A binder at this site has to grip a stretch of chain that offers mostly backbone and polar side chains: an N-terminal loop rich in serine and aspartate, leading into a strand that carries both acidic and basic residues. Such groups are well solvated by water, so a partner must replace the hydrogen bonds it displaces. The target is a DUF4265 domain-containing protein from Spongiibacteraceae.

Target sequence: MSSDDFSATETRIELLAGIHPSNRQPIFEQVLVTPTDTEDQYKLLKSPLFVRGVAAQDVVSLQKASRGRFDVVSRSGVLALRVFFKSPDPDLETQLSAEMEKLGGSLDIQSERALAYSIHFGVGFSSIEGLISQWIGDKQVQWNYGNVYDPKTGEPLNWWQDMLNA

Starting minibinder, 88 residues: GKKIKITIDLDKDKVEVEYEGIKIKNKDEGVEVTVKKKGNKITIVIEDEDDDVEIIIKLHFLDDDNIQVEIFIKKGLVIHVYKFKLKR

Backbone model:
Amino acid sequence: MSSDDFSATETRIELLAGIHPSNRQPIFEQVLVTPTDTEDQYKLLKSPLFVRGVAAQDVVSLQKASRGRFDVVSRSGVLALRVFFKSPDPDLETQLSAEMEKLGGSLDIQSERALAYSIHFGVGFSSIEGLISQWIGDKQVQWNYGNVYDPKTGEPLNWWQDMLNA
Amino acid sequence: GKKIKITIDLDKDKVEVEYEGIKIKNKDEGVEVTVKKKGNKITIVIEDEDDDVEIIIKLHFLDDDNIQVEIFIKKGLVIHVYKFKLKR
Repeated sequence: MSSDDFSATETRIELLAGIHPSNRQPIFEQVLVTPTDTEDQYKLLKSPLFVRGVAAQDVVSLQKASRGRFDVVSRSGVLALRVFFKSPDPDLETQLSAEMEKLGGSLDIQSERALAYSIHFGVGFSSIEGLISQWIGDKQVQWNYGNVYDPKTGEPLNWWQDMLNA
Repeated sequence: GKKIKITIDLDKDKVEVEYEGIKIKNKDEGVEVTVKKKGNKITIVIEDEDDDVEIIIKLHFLDDDNIQVEIFIKKGLVIHVYKFKLKR
């Protein structure tokens, strides 16, 4: 069979998400992006499920020799919020997504046992955490921010404080 | 952005992909092609050592007249995805 010329539907990059504890091999996550005007710089369209330190609309610098490592060039103000279930819970997923949308957030990734949300830090950490506590505090569910703590040091990244002072 | 053109004739052992002005053929030196058929789906994996490109073509035969096509072109860490439907 033959085809006419077709344009690309989407672009993804492979980012290093971690090292597998049992076989010590790298684990990669494909992240949906759009190229920028600068070579090897990409803007994330969705907050990743596993890659830490970055969120939707951030711009990252990626080079071929980086083995999926990246630097954050520009931060958007978006918080990456990940939720992990022991067992599928579609009702909770639906309810939580609706509440996140009321705060201006979005569901970026949906899998059987994991969700990734984007929500702007301007909503407020207390408001976001209060909402999460209300809906999943008594469930067998784990959640965390993807881009609040430095994955290497465990220290707060504090980028939101700089944006408030600007 | 980037455009792709494909030609597949498995009866004639012909798999050709044109991407960014580069034409890749299954008989070119340094090119390996693997074809896997399962039910109404065909997966073609093309590895081009000289251009450092991996191409995966997934064909899903929806019915006698319609084929859903997905093409993944990976160069380094960057993956371009093409999704379209062909009608016979």

Every structure and effect described here comes from computational prediction, and none is measured.

The starting binder engages the target with two segments. Near its N-terminus, binder K2, I4, I6 and I8 form backbone hydrogen bonds with target A8, F6, S3 and M1, respectively. Near its C-terminus, binder L77, I79 and V81 pair with the target strand from E14 back to T9, while binder Y82, F84 and L86 lie against the target's N-terminal loop. Each design is made from the parent sequence, meaning the best one so far, and is compared with it.

What I79F+Y82F does is reduce predicted binding. Both positions are in the binder's last strand. F79 keeps the isoleucine's backbone bond to target R12 and its contacts with target R12, E14 and Q30, and F82 meets target F6, S7 and A8 as the tyrosine does. Nearby, binder V81 loses contact with target R12, and binder K83 loses a hydrogen bond to target T9. A bulkier ring at 79 may disturb the strand, but the two changes are not separated here. The parent sequence stays.

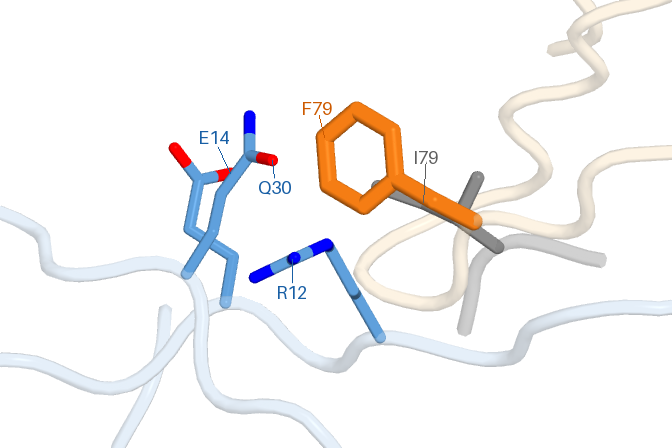
Binder change I79F beside target R12, E14 and Q30, with the old side chain gray, the new one orange and target residues blue. Each close-up shows one of several predicted models, with close polar atoms joined by dashes; the text follows the consensus of the predictions, so the two can differ.

Predicted affinity for the target following L77N+Y82F, with the parent sequence as reference, increases. In the loop before the binder's last strand, L77 rests against target L62 and R67. N77 gives up L62 but adds hydrogen bonds to the side chain of target E14 and the backbone of target E14 and G68, as suits an amide that both donates and accepts. Binder F82 stays against target S7 and A8 while losing target F6. Either change could be responsible, and both enter the parent sequence.

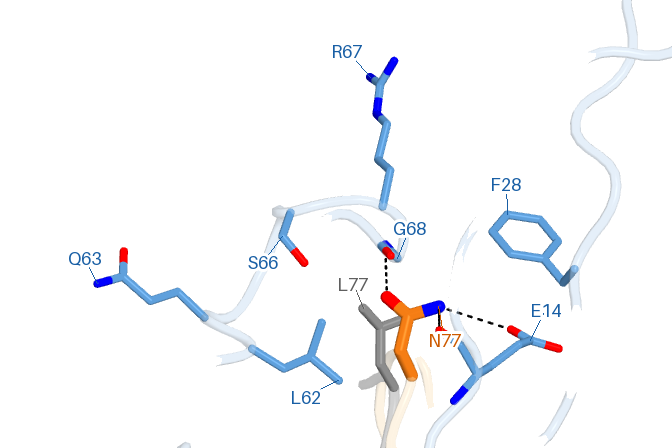
Binder change L77N among target residues including E14, L62, R67 and G68.

For the I4V+H80N+V81I variant, the modelled affinity improves greatly. In the last strand, binder H80 only grazes target E10 and T11, whereas the smaller N80 sits against target A8 and T11 and hydrogen-bonds to T11. Binder I81 keeps the valine's pairing with target T9 and E10 and adds a backbone hydrogen bond to T9. In the binder's N-terminal loop, V4 keeps its backbone bond to target F6 but no longer packs against it. A closer fit between the strands is a plausible cause, though no single change can take the credit. All three are carried forward.

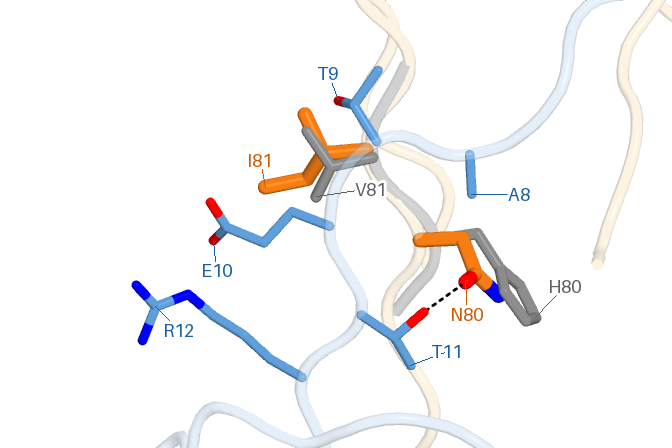
Binder changes V81I and H80N along target A8, T9, E10, T11 and R12.

As a result of K2S+I8F+K83L, much of the predicted affinity is lost. In the parent sequence, binder K2 and I8 make backbone bonds to target A8 and M1, and K83, in the last strand, only brushes target T9. The variant cannot be placed reliably on the target, so there are no new contacts to show which change does the harm. None is kept.

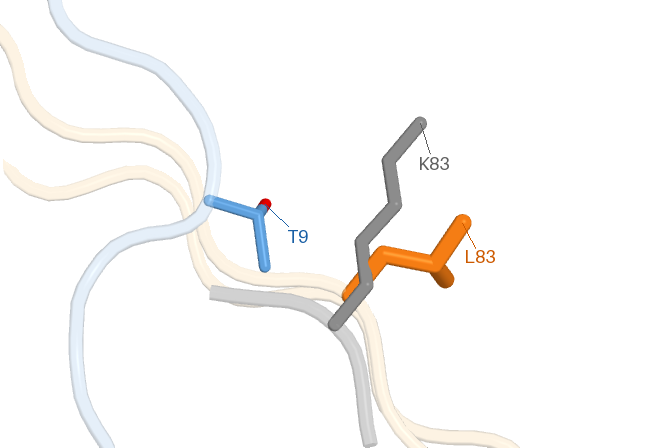
Binder change K83L near target T9, with the variant laid onto the parent's pose.

What K2Y does is boost predicted binding. The lysine in the binder's N-terminal loop contributes only a backbone bond to target A8. Tyrosine keeps that bond, lies against target T11, P35 and Y42, and hydrogen-bonds to Y42. The ring probably covers a partly nonpolar patch that the flexible, charged lysine leaves open, while its hydroxyl can serve a polar partner. This appears to outweigh the contacts lost between binder N77 and target R67 and between binder V78 and target Y42. Y2 joins the parent sequence.

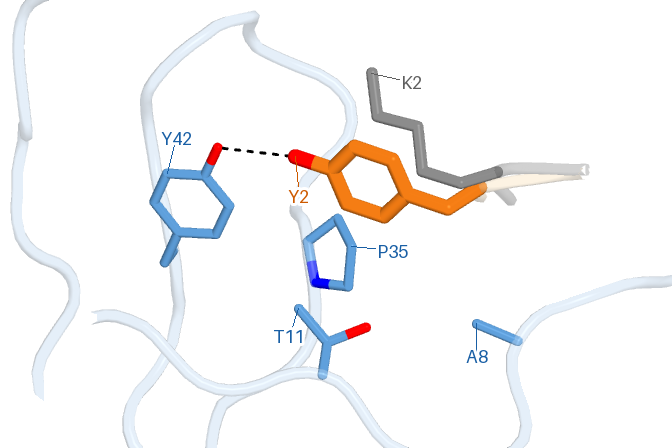
Binder change K2Y with target A8, T11, P35 and Y42.

Computed affinity following I6F+I8E decreases sharply. In the binder's first strand, I6 and I8 pair with the backbone of target S3 and M1. Both pairings disappear: binder F6 lies against target M1 instead, and E8 has no lasting contact. Binder Y2 also loses its hold on target A8, T11 and P35, which suggests that the whole segment slips along the target. The parent sequence is unchanged.

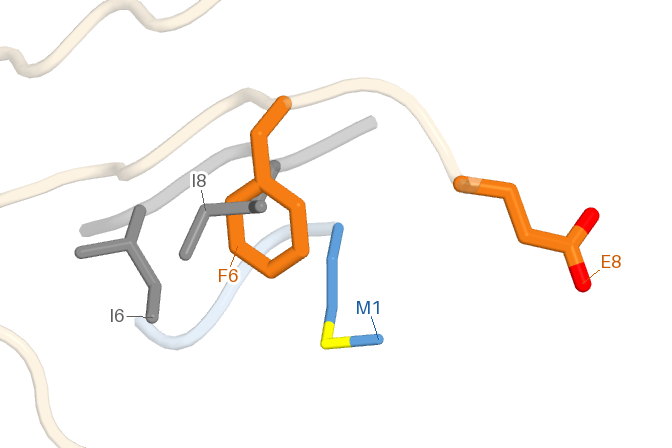
Binder changes I6F and I8E near target M1, with the parent binder laid onto the new pose.

For the Y2L variant, the predicted affinity declines steeply. Leucine keeps the backbone bond to target A8 but makes none of the tyrosine's contacts with target T11, P35 and Y42. Binder N77 and V78 regain target R67 and Y42, respectively, without making up the loss. Hydrophobicity alone seems insufficient at position 2, where the ring's reach, its hydroxyl or both are likely to matter. Y2 stays.

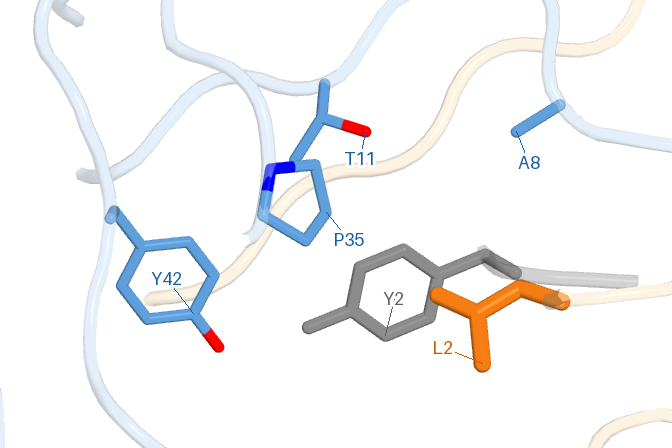
Binder change Y2L with target A8, T11, P35 and Y42.

As a result of I79Y+L86Y, modelled affinity falls. Binder Y79 retains the isoleucine's contacts with target R12 and Q30 and adds a hydrogen bond to target E14, but binder K74 loses its salt bridge to that glutamate. Farther along the strand, L86 touches target M1, S3 and F6, while Y86 keeps only M1 and bonds to the backbone of target S2. The new hydrogen bonds may not repay the lost ion pair and packing. Neither change is kept.

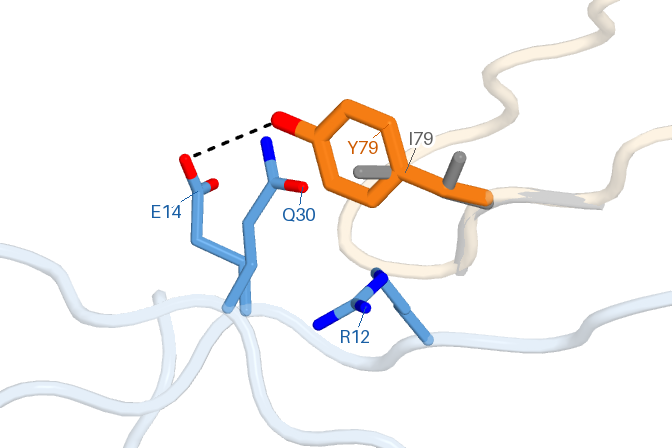
Binder change I79Y beside target R12, E14 and Q30.

What I6F+I22L+D50E does, basically, is leave predicted binding as it is. Here binder F6 preserves the isoleucine's hydrogen bonds to target S3 and leans against target M1 and S3, so a ring can apparently fit while binder I8 is present. Binder positions 22, in the third strand, and 50, in a loop, have no stable target contact before or after. The parent sequence stays.

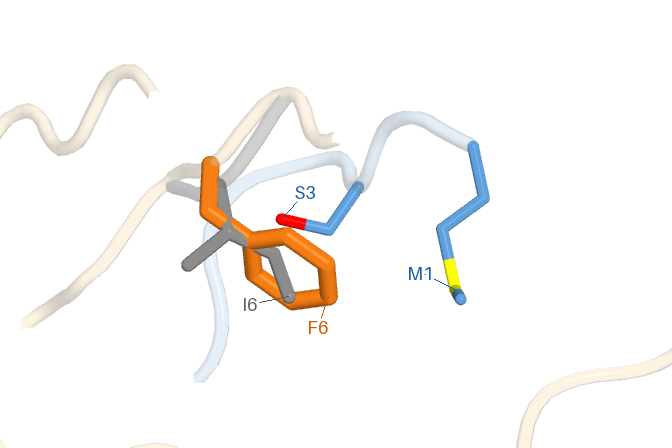
Binder change I6F with target M1 and S3.

Expected affinity following I8E alone is maintained. Glutamate keeps the first strand's backbone bond to target M1 and also rests against that residue. A main-chain bond needs no particular side chain, which may explain why a charge is tolerated. The change is not carried forward.

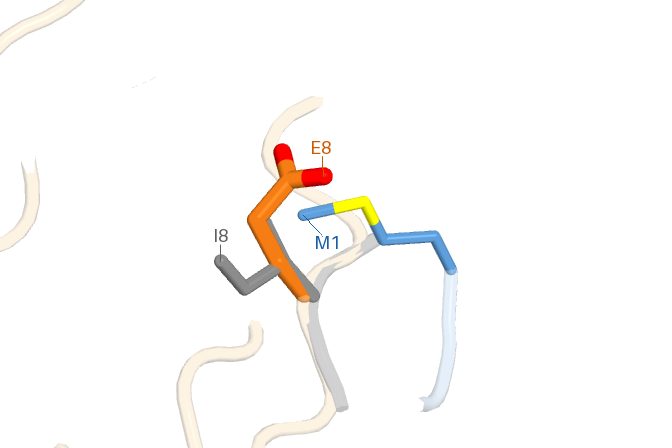
Binder change I8E beside target M1.

For the N77L variant, the predicted affinity holds steady. Restoring leucine to this binder loop removes the asparagine's extra hydrogen bonds to target E14 and G68, retains the backbone pairing with E14, and adds contact with target L62 and R67. Nonpolar contact seems to substitute for polar bonding, so the earlier predicted gain from L77N+Y82F cannot simply be assigned to the amide. The parent sequence keeps N77.

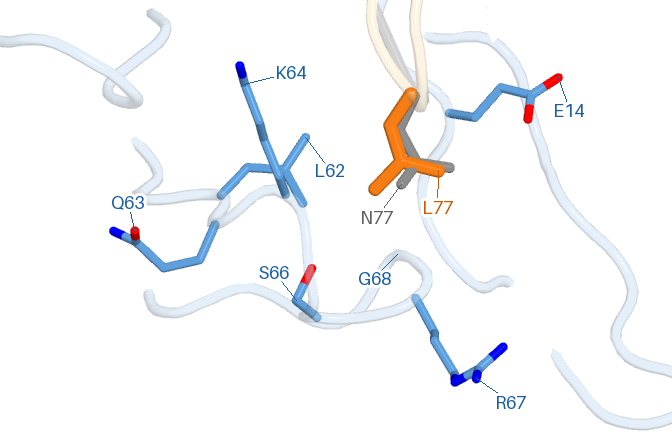
Binder change N77L among target residues including E14, L62, R67 and G68.

As a result of I8E+I22L, computed affinity is neither gained nor lost. Binder E8 again preserves the backbone bond to target M1, and position 22 makes no persistent contact as either isomer. This agrees with the result for I8E alone, and neither change is adopted.

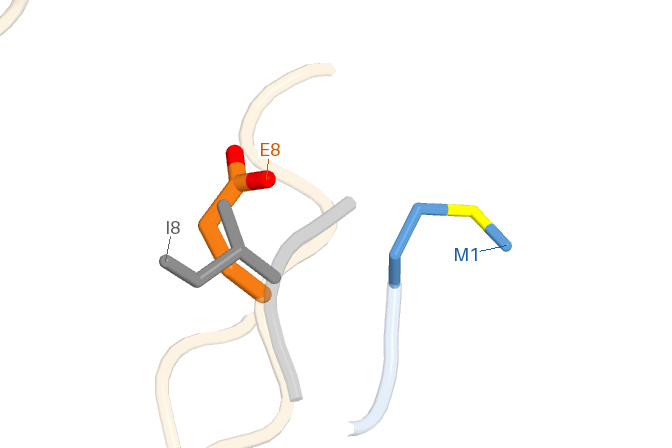
Binder change I8E, from the I8E+I22L design, beside target M1.

What I6F+I8E+D48K does is greatly reduce predicted binding. Binder F6 leaves target S3 and takes over the backbone bond to target M1 from position 8, leaving E8 without a partner. Binder Y2 again loses target A8, T11 and P35. Position 48, in the binder's fifth strand, has no steady contact either way. Since I6F and I8E are tolerated in separate designs, their combination probably shifts the register, meaning which residues pair across the chains. The parent sequence stays.

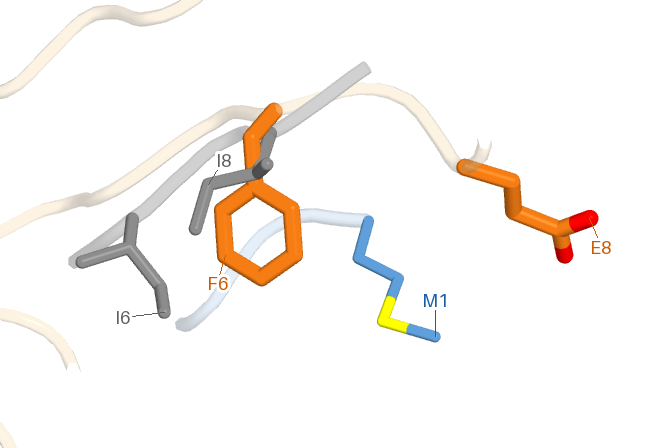
Binder changes I6F and I8E near target M1, with the parent binder laid onto the pose of I6F+I8E+D48K.

Predicted affinity following V78D decreases drastically. Binder V78, in the last strand, sits in light contact with target T11, R12, I13 and Y42. With aspartate, no dependable bound arrangement emerges. A likely reason is the cost of taking a carboxylate out of water beside target I13 and Y42, and aspartate also favors strands much less than valine does. V78 is retained.

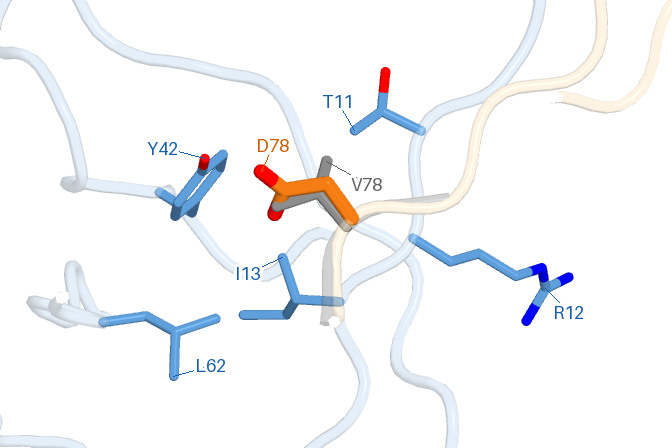
Binder change V78D near target T11, R12, I13, Y42 and L62, with the variant laid onto the parent's pose.

For the N77I variant, the modelled affinity holds steady. Like leucine, isoleucine keeps the backbone pairing with target E14 and exchanges the amide's hydrogen bonds for contact with target L62 and R67. Target R67 gains a salt bridge with binder D52 but also comes near the positive binder K74, and these effects may offset each other. N77 remains.

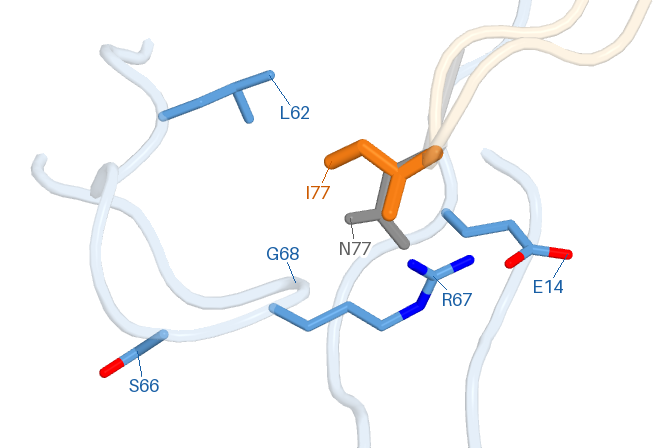
Binder change N77I with target E14, L62, S66, R67 and G68.

As a result of Y2K+I8E+V15I, predicted affinity drops. Binder K2 keeps the backbone bond to target A8 but gives up the tyrosine's contacts with target T11, P35 and Y42, and binder N80 no longer packs against T11. Binder E8 still pairs with target M1, and position 15, in the second strand, has no lasting contact before or after. Given the single changes at 2 and 8, losing the tyrosine is the likeliest cause. The contacts do not explain why this design suffers less than Y2L. The parent sequence stays.

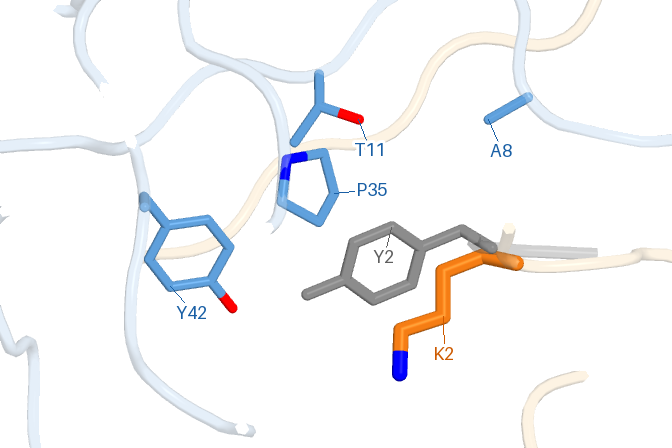
Binder change Y2K with target A8, T11, P35 and Y42.

The best design overall carries K2Y+I4V+L77N+H80N+V81I+Y82F. It is predicted to bind far better than the starting design, with a confidently modelled interface.

Final sequence: GYKVKITIDLDKDKVEVEYEGIKIKNKDEGVEVTVKKKGNKITIVIEDEDDDVEIIIKLHFLDDDNIQVEIFIKKGNVINIFKFKLKR

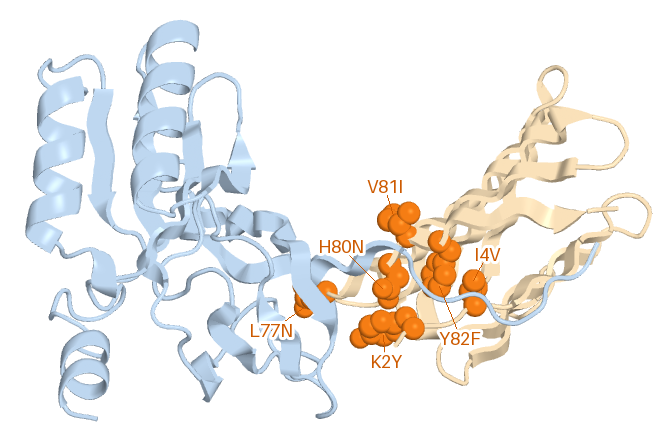
The whole final complex, with the target pale blue, the binder pale orange and side chains that differ from the start as orange spheres.

The predictions favor a binder that pairs backbone with backbone along two stretches: binder 2, 4, 6 and 8 with the target's N-terminal loop, and binder 77, 79 and 81 with target T9 to E14. The clearest side-chain preference is tyrosine at binder 2, reaching target T11, P35 and Y42. Binder V4, N80 and I81 are favored as a set, with the small amide bonding to target T11. Position 77 accepts asparagine, leucine or isoleucine. The best design also has nonpolar V78 and I79 by the target strand, F82, F84 and L86 against the target loop, and K74 paired with target E14, although most of these are not tested singly.

The predictions argue against leucine or lysine at binder 2, aspartate at 78, and phenylalanine at 6 together with glutamate at 8. They also disfavor K2S+I8F+K83L and both designs with an aromatic ring at 79, though accompanying changes leave the blame uncertain in those cases.